Varying an antibody Fv against a DUF3572 domain-containing protein

Our target was a DUF3572 domain-containing protein from Paracoccaceae, with this sequence: MSRQETAEITALQALGWLVGQPEELGGFLNASGASPGDLARLARDPHFLAAMIDFLLETDDRVLACTRDLNLPPTALGEARQGLPGGRDPHWT

The starting antibody Fv, numbered sequentially along each chain, was: VH: QVQLVQSGAEVKKPGASVKVSCKASGYIFTDHSMHWVRQAPGQGLEWVGWILQLLGKAFYAQKFRGRVTMTRDTSISTAYMELSRLRSDDTAVYYCARNIDYPGRDAFDYWGRGTLVTVSS VL: QAVLTQPPSVSGAPGQRVTISCTGSSSNIGAGKFVHWYQQLPGTAPKLLIYGNNKRASGVPDRFSGSKSGTSASLAITGLQAEDEADYYCQSYDISSAEPVFGGGTQLTVL

Folding the sequences together gives this model.
């Protein structure tokens, strides 16, 4: 499984969490211009997943709530972001 | 050729639960969200919630949080809505409705025929 | 009550033009969100009529049209026919609640 594929799995878990968060979902949809109906299509788009992770990373409260509820380390979203479009490769090559 | 076939009418007592099914055909089930909308007799349409079939995650209208659960089984292209702790004012026709696949729009392009749930003491 | 406001009823004679209004707020229609319209014939499920403010769903006659301005939208029906007698609902998306929202419905009577 590629680094991007692994990051996409984590991002899909985070999207699933976000769907269940009324206030946060509304904020993300408003900021991104997406609608609830777009999510089925956009969940398959790594650029959309990157933007969704960036939204979660804007505040420590979002990151901690998301990772706690998913039973992931607090660093998991940042690590997933690095494997998505526009992310930084941790290896110099 | 898109079809949404719902389960049959239900009669329930207050305090019980009901689970309504909606079997989809004629499209790729996970490419569309499914909404649930109810209509009490002589009343308007009331949105209950939606489910993202791809991930099996649902978002509920504030009024129904804590009493409604939406699930799906992708192997049989079927969505479910379960409403618990029923009361007489839950008597309504419950519709499943597919979200249109058009960017930036939340229109419901195909509807089931509805499932009448009657809650009587 | 309904988030979007519609008149409870409208009427017209065959061949006439009627309009049905749908008034929202700055958190839905006024935030640039699309308006959709549904027709519900007696005893049937709603049917998508207009989506994206002004696009007709498949099979809908061109005598049905929609428009949006500011915080309001309008459904127009020209050449009114007896089979148009139905309930009509508008729908939009409310950014503050993150929910689809409906109008209260309008009963159209054809005289």
């Amino acid at each position: 499984m590629s680094r991007q594929e692994t990051a996409e799995i984590t991002a899909l878990q985070a999207l699933g969490w976000l769907v269940g968060q009324p206030e946060e979902l509304g904020g993300f949809l408003n900021a991104s211009g997406a609608s609830p109906g777009d999510l089925a299509r956009l969940a398959r788009d790594p650029h959309f997943l990157a933007a969704m992770i960036d939204f979660l990373l804007e505040t420590d409260d979002r990151v901690l709530a998301c990772t706690r509820d998913l039973n992931l380390p607090p660093t998991a979203l940042g690590e997933a972001r690095q494997g998505l479009p526009g992310g930084r490769d941790p290896h110099w090559t | 050729q898109v079809q949404l076939v719902q389960s049959g009418a239900e009669v329930k007592k207050p305090g019980a639960s009901v689970k309504v099914s909606c079997k989809a055909s004629g499209y790729i089930f996970t490419d569309h969200s499914m909404h649930w909308v109810r209509q009490a007799p002589g009343q308007g349409l009331e949105w209950v919630g939606w489910i993202l079939q791809l991930l099996g995650k649902a978002f509920y209208a504030q009024k129904f949080r804590g009493r409604v659960t939406m699930t799906r089984d992708t192997s049989i292209s079927t969505a479910y809505m379960e409403l618990s702790r029923l009361r007489s004012d839950d008597t309504a026709v419950y519709y499943c409705a597919r979200n249109i696949d058009y960017p930036g729009r939340d229109a419901f392009d195909y509807w089931g025929r509805g499932t009448l749930v009657t809650v009587s003491s | 009550q309904a988030v979007l406001t519609q008149p409870p009823s409208v009427s017209g004679a065959p061949g006439q033009r009627v309009t049905i209004s749908c008034t929202g707020s700055s958190s839905n229609i006024g935030a640039g969100k699309f308006v959709h319209w549904y027709q519900q014939l007696p005893g049937t499920a709603p049917k998508l009529l207009i989506y994206g403010n002004n696009k007709r769903a498949s099979g809908v006659p061109d005598r049905f049209s929609g428009s949006k301005s500011g915080t309001s939208a309008s459904l127009a029906i020209t050449g009114l026919q007896a089979e148009d007698e139905a309930d009509y609902y508008c729908q939009s998306y409310d950014i503050s609640s993150a929910e689809p929202v409906f109008g209260g419905g309008t009963q159209l009577t054809v005289l």

Every structure and every effect on binding described here was a computational judgment of a modelled interface, and none was measured.

In the first round, heavy-chain D106N, in CDR-H3, was predicted to be severely damaging. The aspartate had hydrogen-bonded to the target's S35 and to the backbone of its G37. With asparagine, the antibody could not be placed reliably, so there were no new contacts to read. Asparagine has a similar shape but no charge, so the starting design may have relied on the carboxylate here. That design remained the current lead.

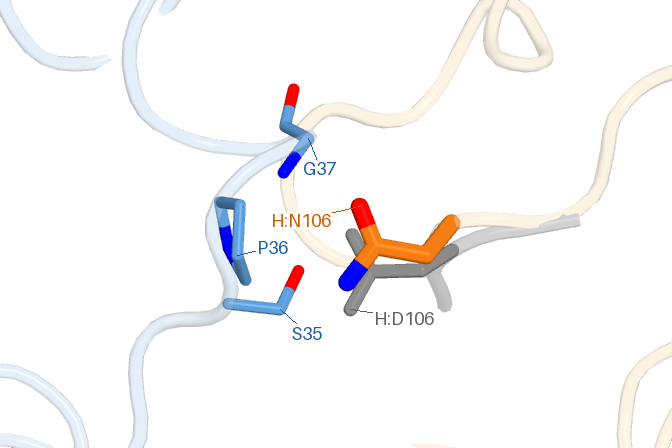
Heavy-chain D106N is overlaid on the earlier pose near target S35, P36 and G37, with the old side chain gray, the new one orange and the target's residues blue. Dashes in these pictures mark polar contacts in a single prediction; only those that persist from model to model count as bonds in the text.

Heavy-chain W50M, in CDR-H2, gave a far poorer predicted binder and was dropped. The tryptophan had rested against target V19, P36 and L39, whereas the methionine variant yielded no trustworthy arrangement of the complex. A slim, flexible chain probably could not cover this nonpolar patch as an aromatic ring could.

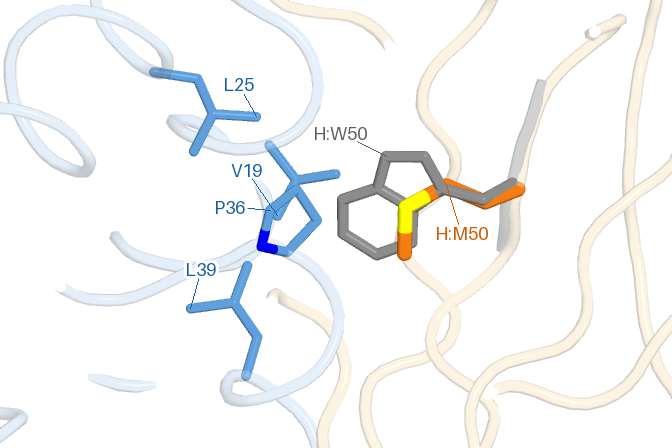
Heavy-chain W50M is overlaid on the earlier pose beside target V19, L25, P36 and L39.

With heavy-chain R105S, in CDR-H3, the antibody was expected to be a much stronger binder. The arginine had only grazed target S35, while the serine formed a backbone hydrogen bond with it. Removing a long, charged side chain may have let the loop settle closer. This variant became the current lead.

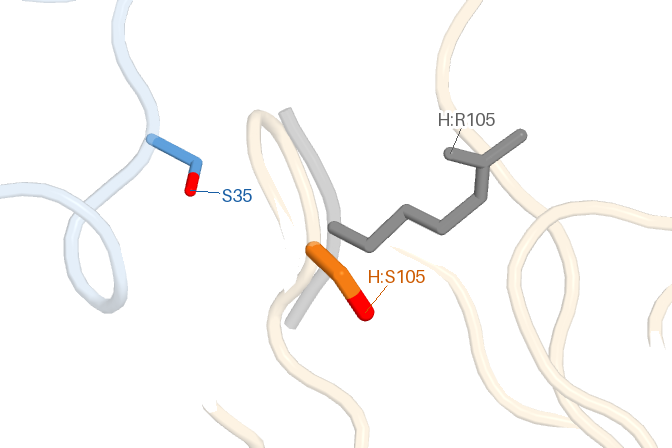
Heavy-chain R105S is shown with target S35.

On top of that, heavy-chain K57A, in CDR-H2, was predicted to be advantageous. Lysine and alanine both lay against target G16 and V19, so the contacts alone did not explain the gain. Perhaps a methyl group suited this nonpolar stretch of helix better than a long chain ending in a charge. The mutation was kept.

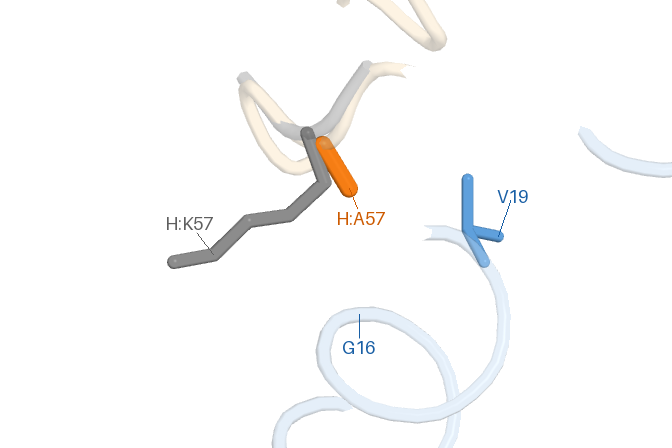
Heavy-chain K57A is shown beside target G16 and V19.

Next came heavy-chain S33L, in CDR-H1, which made a better predicted binder. The serine had made only glancing contact with target G37 and A40. Leucine sat against target P36, and heavy-chain W50 now also reached target L25, suggesting a snugger hydrophobic fit. The current lead now carried heavy-chain R105S+K57A+S33L.

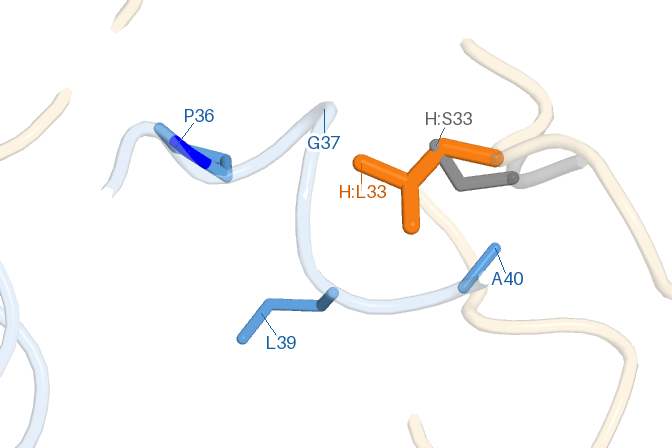
Heavy-chain S33L appears with target P36, G37, L39 and A40.

Heavy-chain L54F, in CDR-H2, was predicted to be tolerated, with no real gain. The leucine had leaned on target R44, and phenylalanine held that contact while extending to target L12. Touching more of the target was apparently not enough, and leucine stayed.

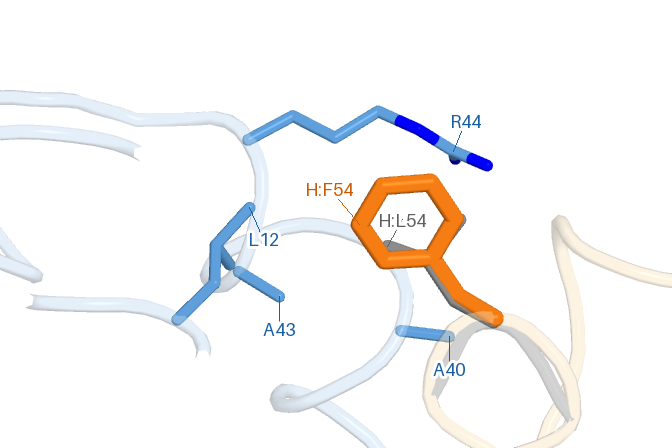
Heavy-chain L54F is drawn with target L12, A40, A43 and R44.

Heavy-chain W50F gave a predicted binder on a par with the current lead. The smaller ring still met target V19, P36 and L39 but lost L25, while heavy-chain L33 picked up target G37. Set beside the methionine result, this suggested that an aromatic face mattered here, although methionine had been tried in a different background. Tryptophan was retained.

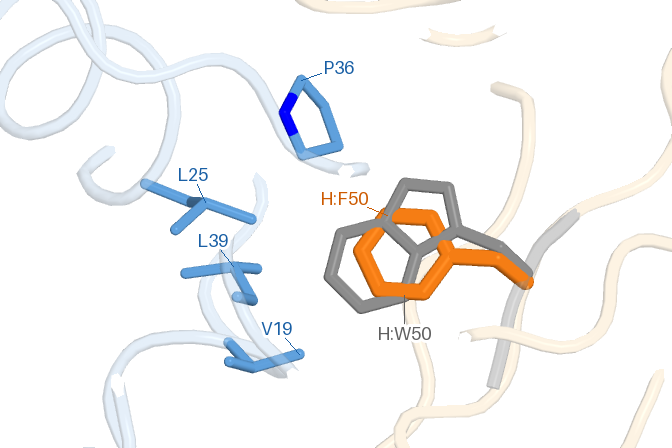
Heavy-chain W50F is shown among target V19, L25, P36 and L39.

Over in CDR-L3, light-chain I95S was expected to leave binding about the same. Isoleucine had just brushed target N30, and serine made a backbone hydrogen bond to it, with heavy-chain L33 again meeting target G37. A hydrogen bond can add little when it merely replaces one to water, which may have been the case here. The mutation was not carried forward.

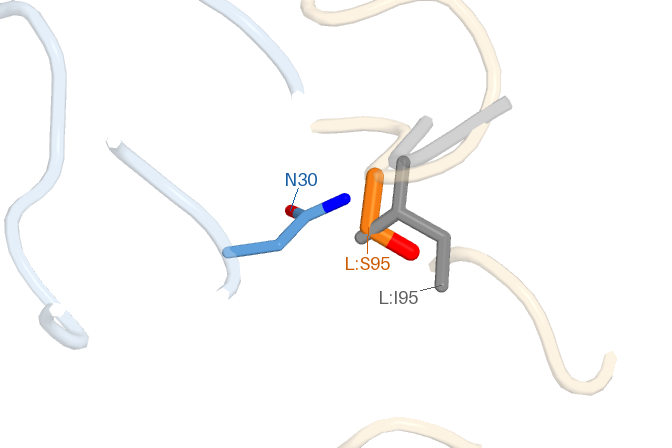
Light-chain I95S is shown with target N30.

A charge reversal in CDR-H1, heavy-chain D31R, was predicted to be tolerated. The aspartate had formed a salt bridge with target R44. The arginine instead lay against R44, bringing like charges together, and heavy-chain L54 lost its own contact with that residue. These changes looked unfavorable, so the neutral result hinted that the salt bridge contributed little. The current lead was unchanged.

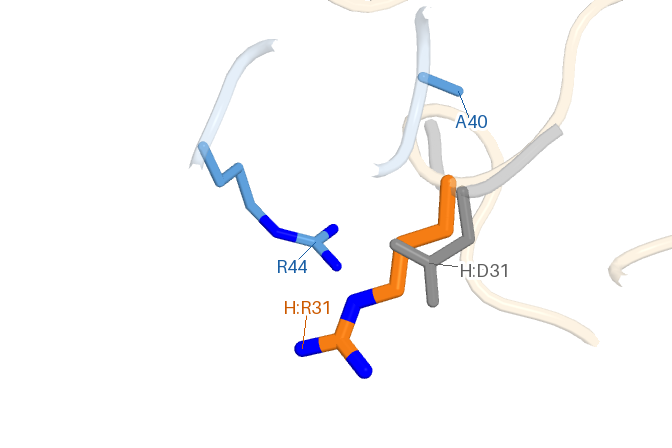
Heavy-chain D31R appears beside target A40 and R44.

At the same position, heavy-chain D31E was neither a better nor a poorer predicted binder. Glutamate preserved the negative charge but gave up the salt bridge to target R44, and only skimmed target A40. This too suggested that the pairing was dispensable, though aspartate stayed in place.

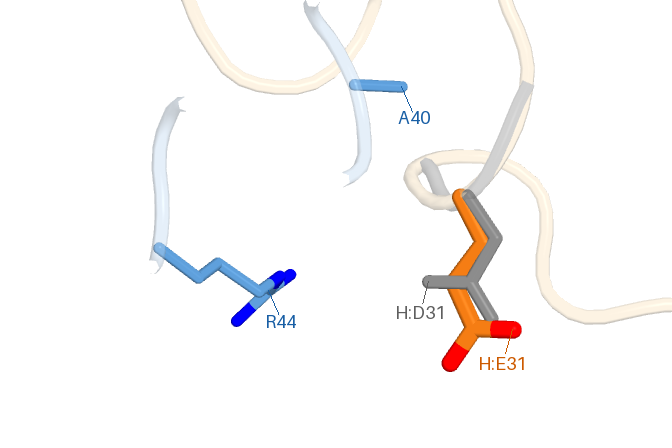
Heavy-chain D31E is drawn with target A40 and R44.

One residue earlier in the loop, heavy-chain T30E was predicted to be neutral. Threonine had hydrogen-bonded to target R44, whereas glutamate made only faint contact with it and with target A40. Placing an acid near an arginine had not produced a salt bridge, and the mutation was set aside.

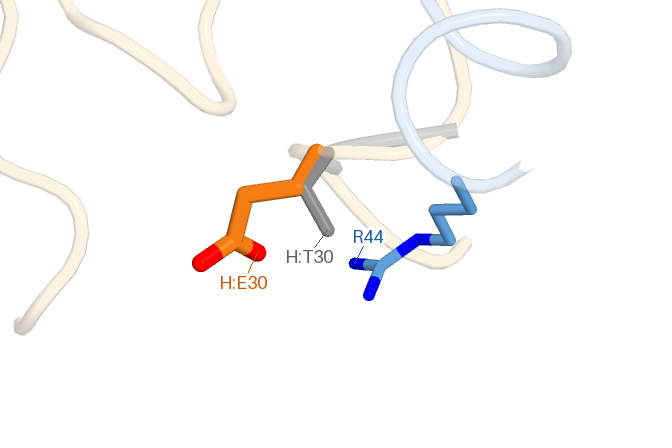
Heavy-chain T30E is shown near target R44.

The heavy-chain L54W variant was expected to bind about as well as the current lead. Where leucine had touched target R44, tryptophan spread across target L12, A43 and R44, and heavy-chain L33 added target G37. As with phenylalanine, a larger surface brought no predicted benefit, so leucine remained.

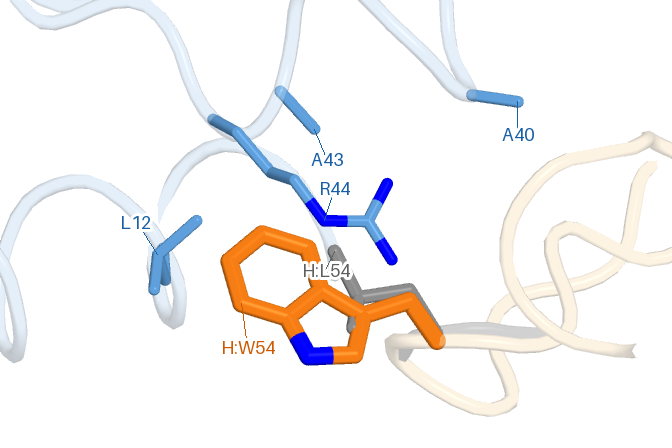
Heavy-chain L54W appears with target L12, A40, A43 and R44.

Back in CDR-H3, heavy-chain D106Q was predicted to be tolerated. Glutamine traded the hydrogen bonds to target S35 and G37 for contact with target P36. Elsewhere, heavy-chain L33 reached target G37, light-chain I95 gained a backbone hydrogen bond to target N30, and heavy-chain T30 lost its bond to target R44.

So the asparagine result could not mean that a negative charge was always required here. The current lead may have been better able to absorb the loss than the starting design, or glutamine's new contacts may have compensated. These rounds could not separate the explanations, and aspartate was kept.

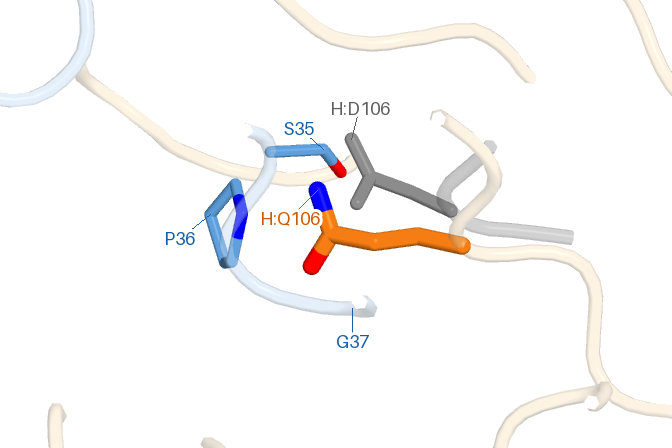
Heavy-chain D106Q is shown beside target S35, P36 and G37.

Light-chain I95G produced an essentially equal predicted binder. Like serine, glycine replaced the isoleucine's light touch on target N30 with a backbone hydrogen bond, and heavy-chain L33 met target G37. Since the side chain could be removed altogether, it probably did little at the interface. The current lead stood.

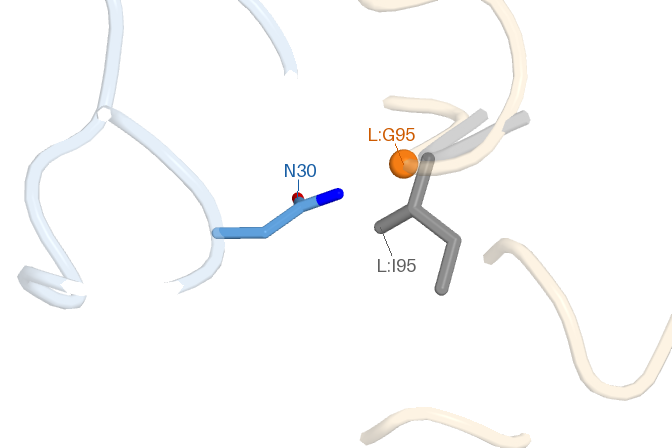
Light-chain I95G is drawn with target N30.

With heavy-chain L33R, the antibody was expected to be a much weaker binder. Arginine kept the leucine's contact with target P36 and hydrogen-bonded to its backbone, while heavy-chain G104 gained a backbone hydrogen bond to target S35. However, heavy-chain W50 came away from target P36, and heavy-chain L52 from target L39. The long, charged side chain likely disrupted the hydrophobic cluster at a cost the new bonds could not repay. The mutation was discarded.

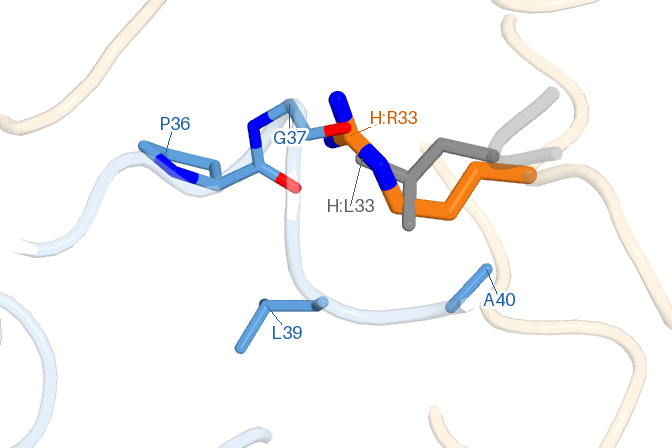
Heavy-chain L33R appears among target P36, G37, L39 and A40.

Heavy-chain A58I, in CDR-H2, was predicted to be highly damaging. Alanine and isoleucine both scarcely reached target V19. Meanwhile, heavy-chain L33 gained target G37, and heavy-chain D101 formed a salt bridge with target R41. The contacts did not account for the loss, though a bulky, branched residue might have strained the loop. Alanine was retained.

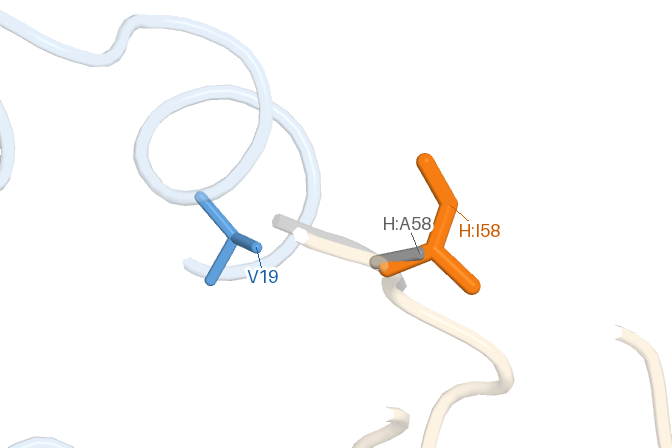
Heavy-chain A58I is shown near target V19.

The best design overall was therefore heavy-chain R105S+K57A+S33L, a far better predicted binder than the start, with a confidently modelled interface. Its sequence was: VH: QVQLVQSGAEVKKPGASVKVSCKASGYIFTDHLMHWVRQAPGQGLEWVGWILQLLGAAFYAQKFRGRVTMTRDTSISTAYMELSRLRSDDTAVYYCARNIDYPGSDAFDYWGRGTLVTVSS VL: QAVLTQPPSVSGAPGQRVTISCTGSSSNIGAGKFVHWYQQLPGTAPKLLIYGNNKRASGVPDRFSGSKSGTSASLAITGLQAEDEADYYCQSYDISSAEPVFGGGTQLTVL

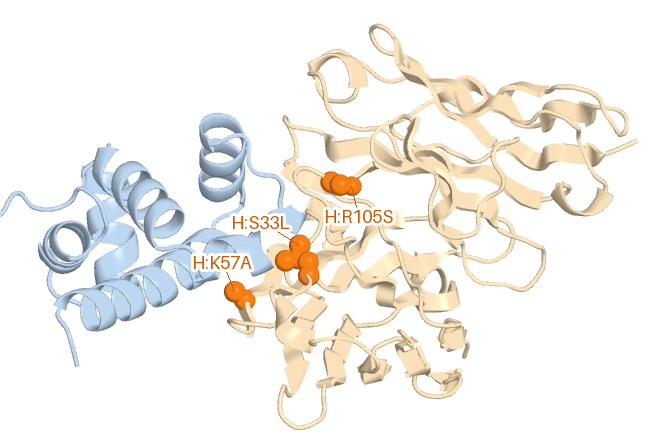
The whole final complex is shown with the target pale blue, the binder pale orange and the side chains that differ from the start as orange spheres.

What, then, did this target want from a binder? The predictions favored a nonpolar surface over target V19, L25, P36 and L39, built from an aromatic ring at heavy-chain 50 and leucine at heavy-chain 33. Heavy-chain L52, L55 and F59 and light-chain Y93 extended that surface in the model, but were never varied. Small residues were preferred over long, positive ones at heavy-chain 57, where alanine faced target G16 and V19, and at heavy-chain 105, where serine met target S35. Aspartate was the safest choice at heavy-chain 106, although glutamine was tolerated in the improved design.

The predictions gave no reward for larger rings at heavy-chain 54, altered charges around target R44 or a smaller residue at light-chain 95. They argued against arginine at heavy-chain 33, isoleucine at heavy-chain 58 and, at least in the starting design, methionine at heavy-chain 50 and asparagine at heavy-chain 106.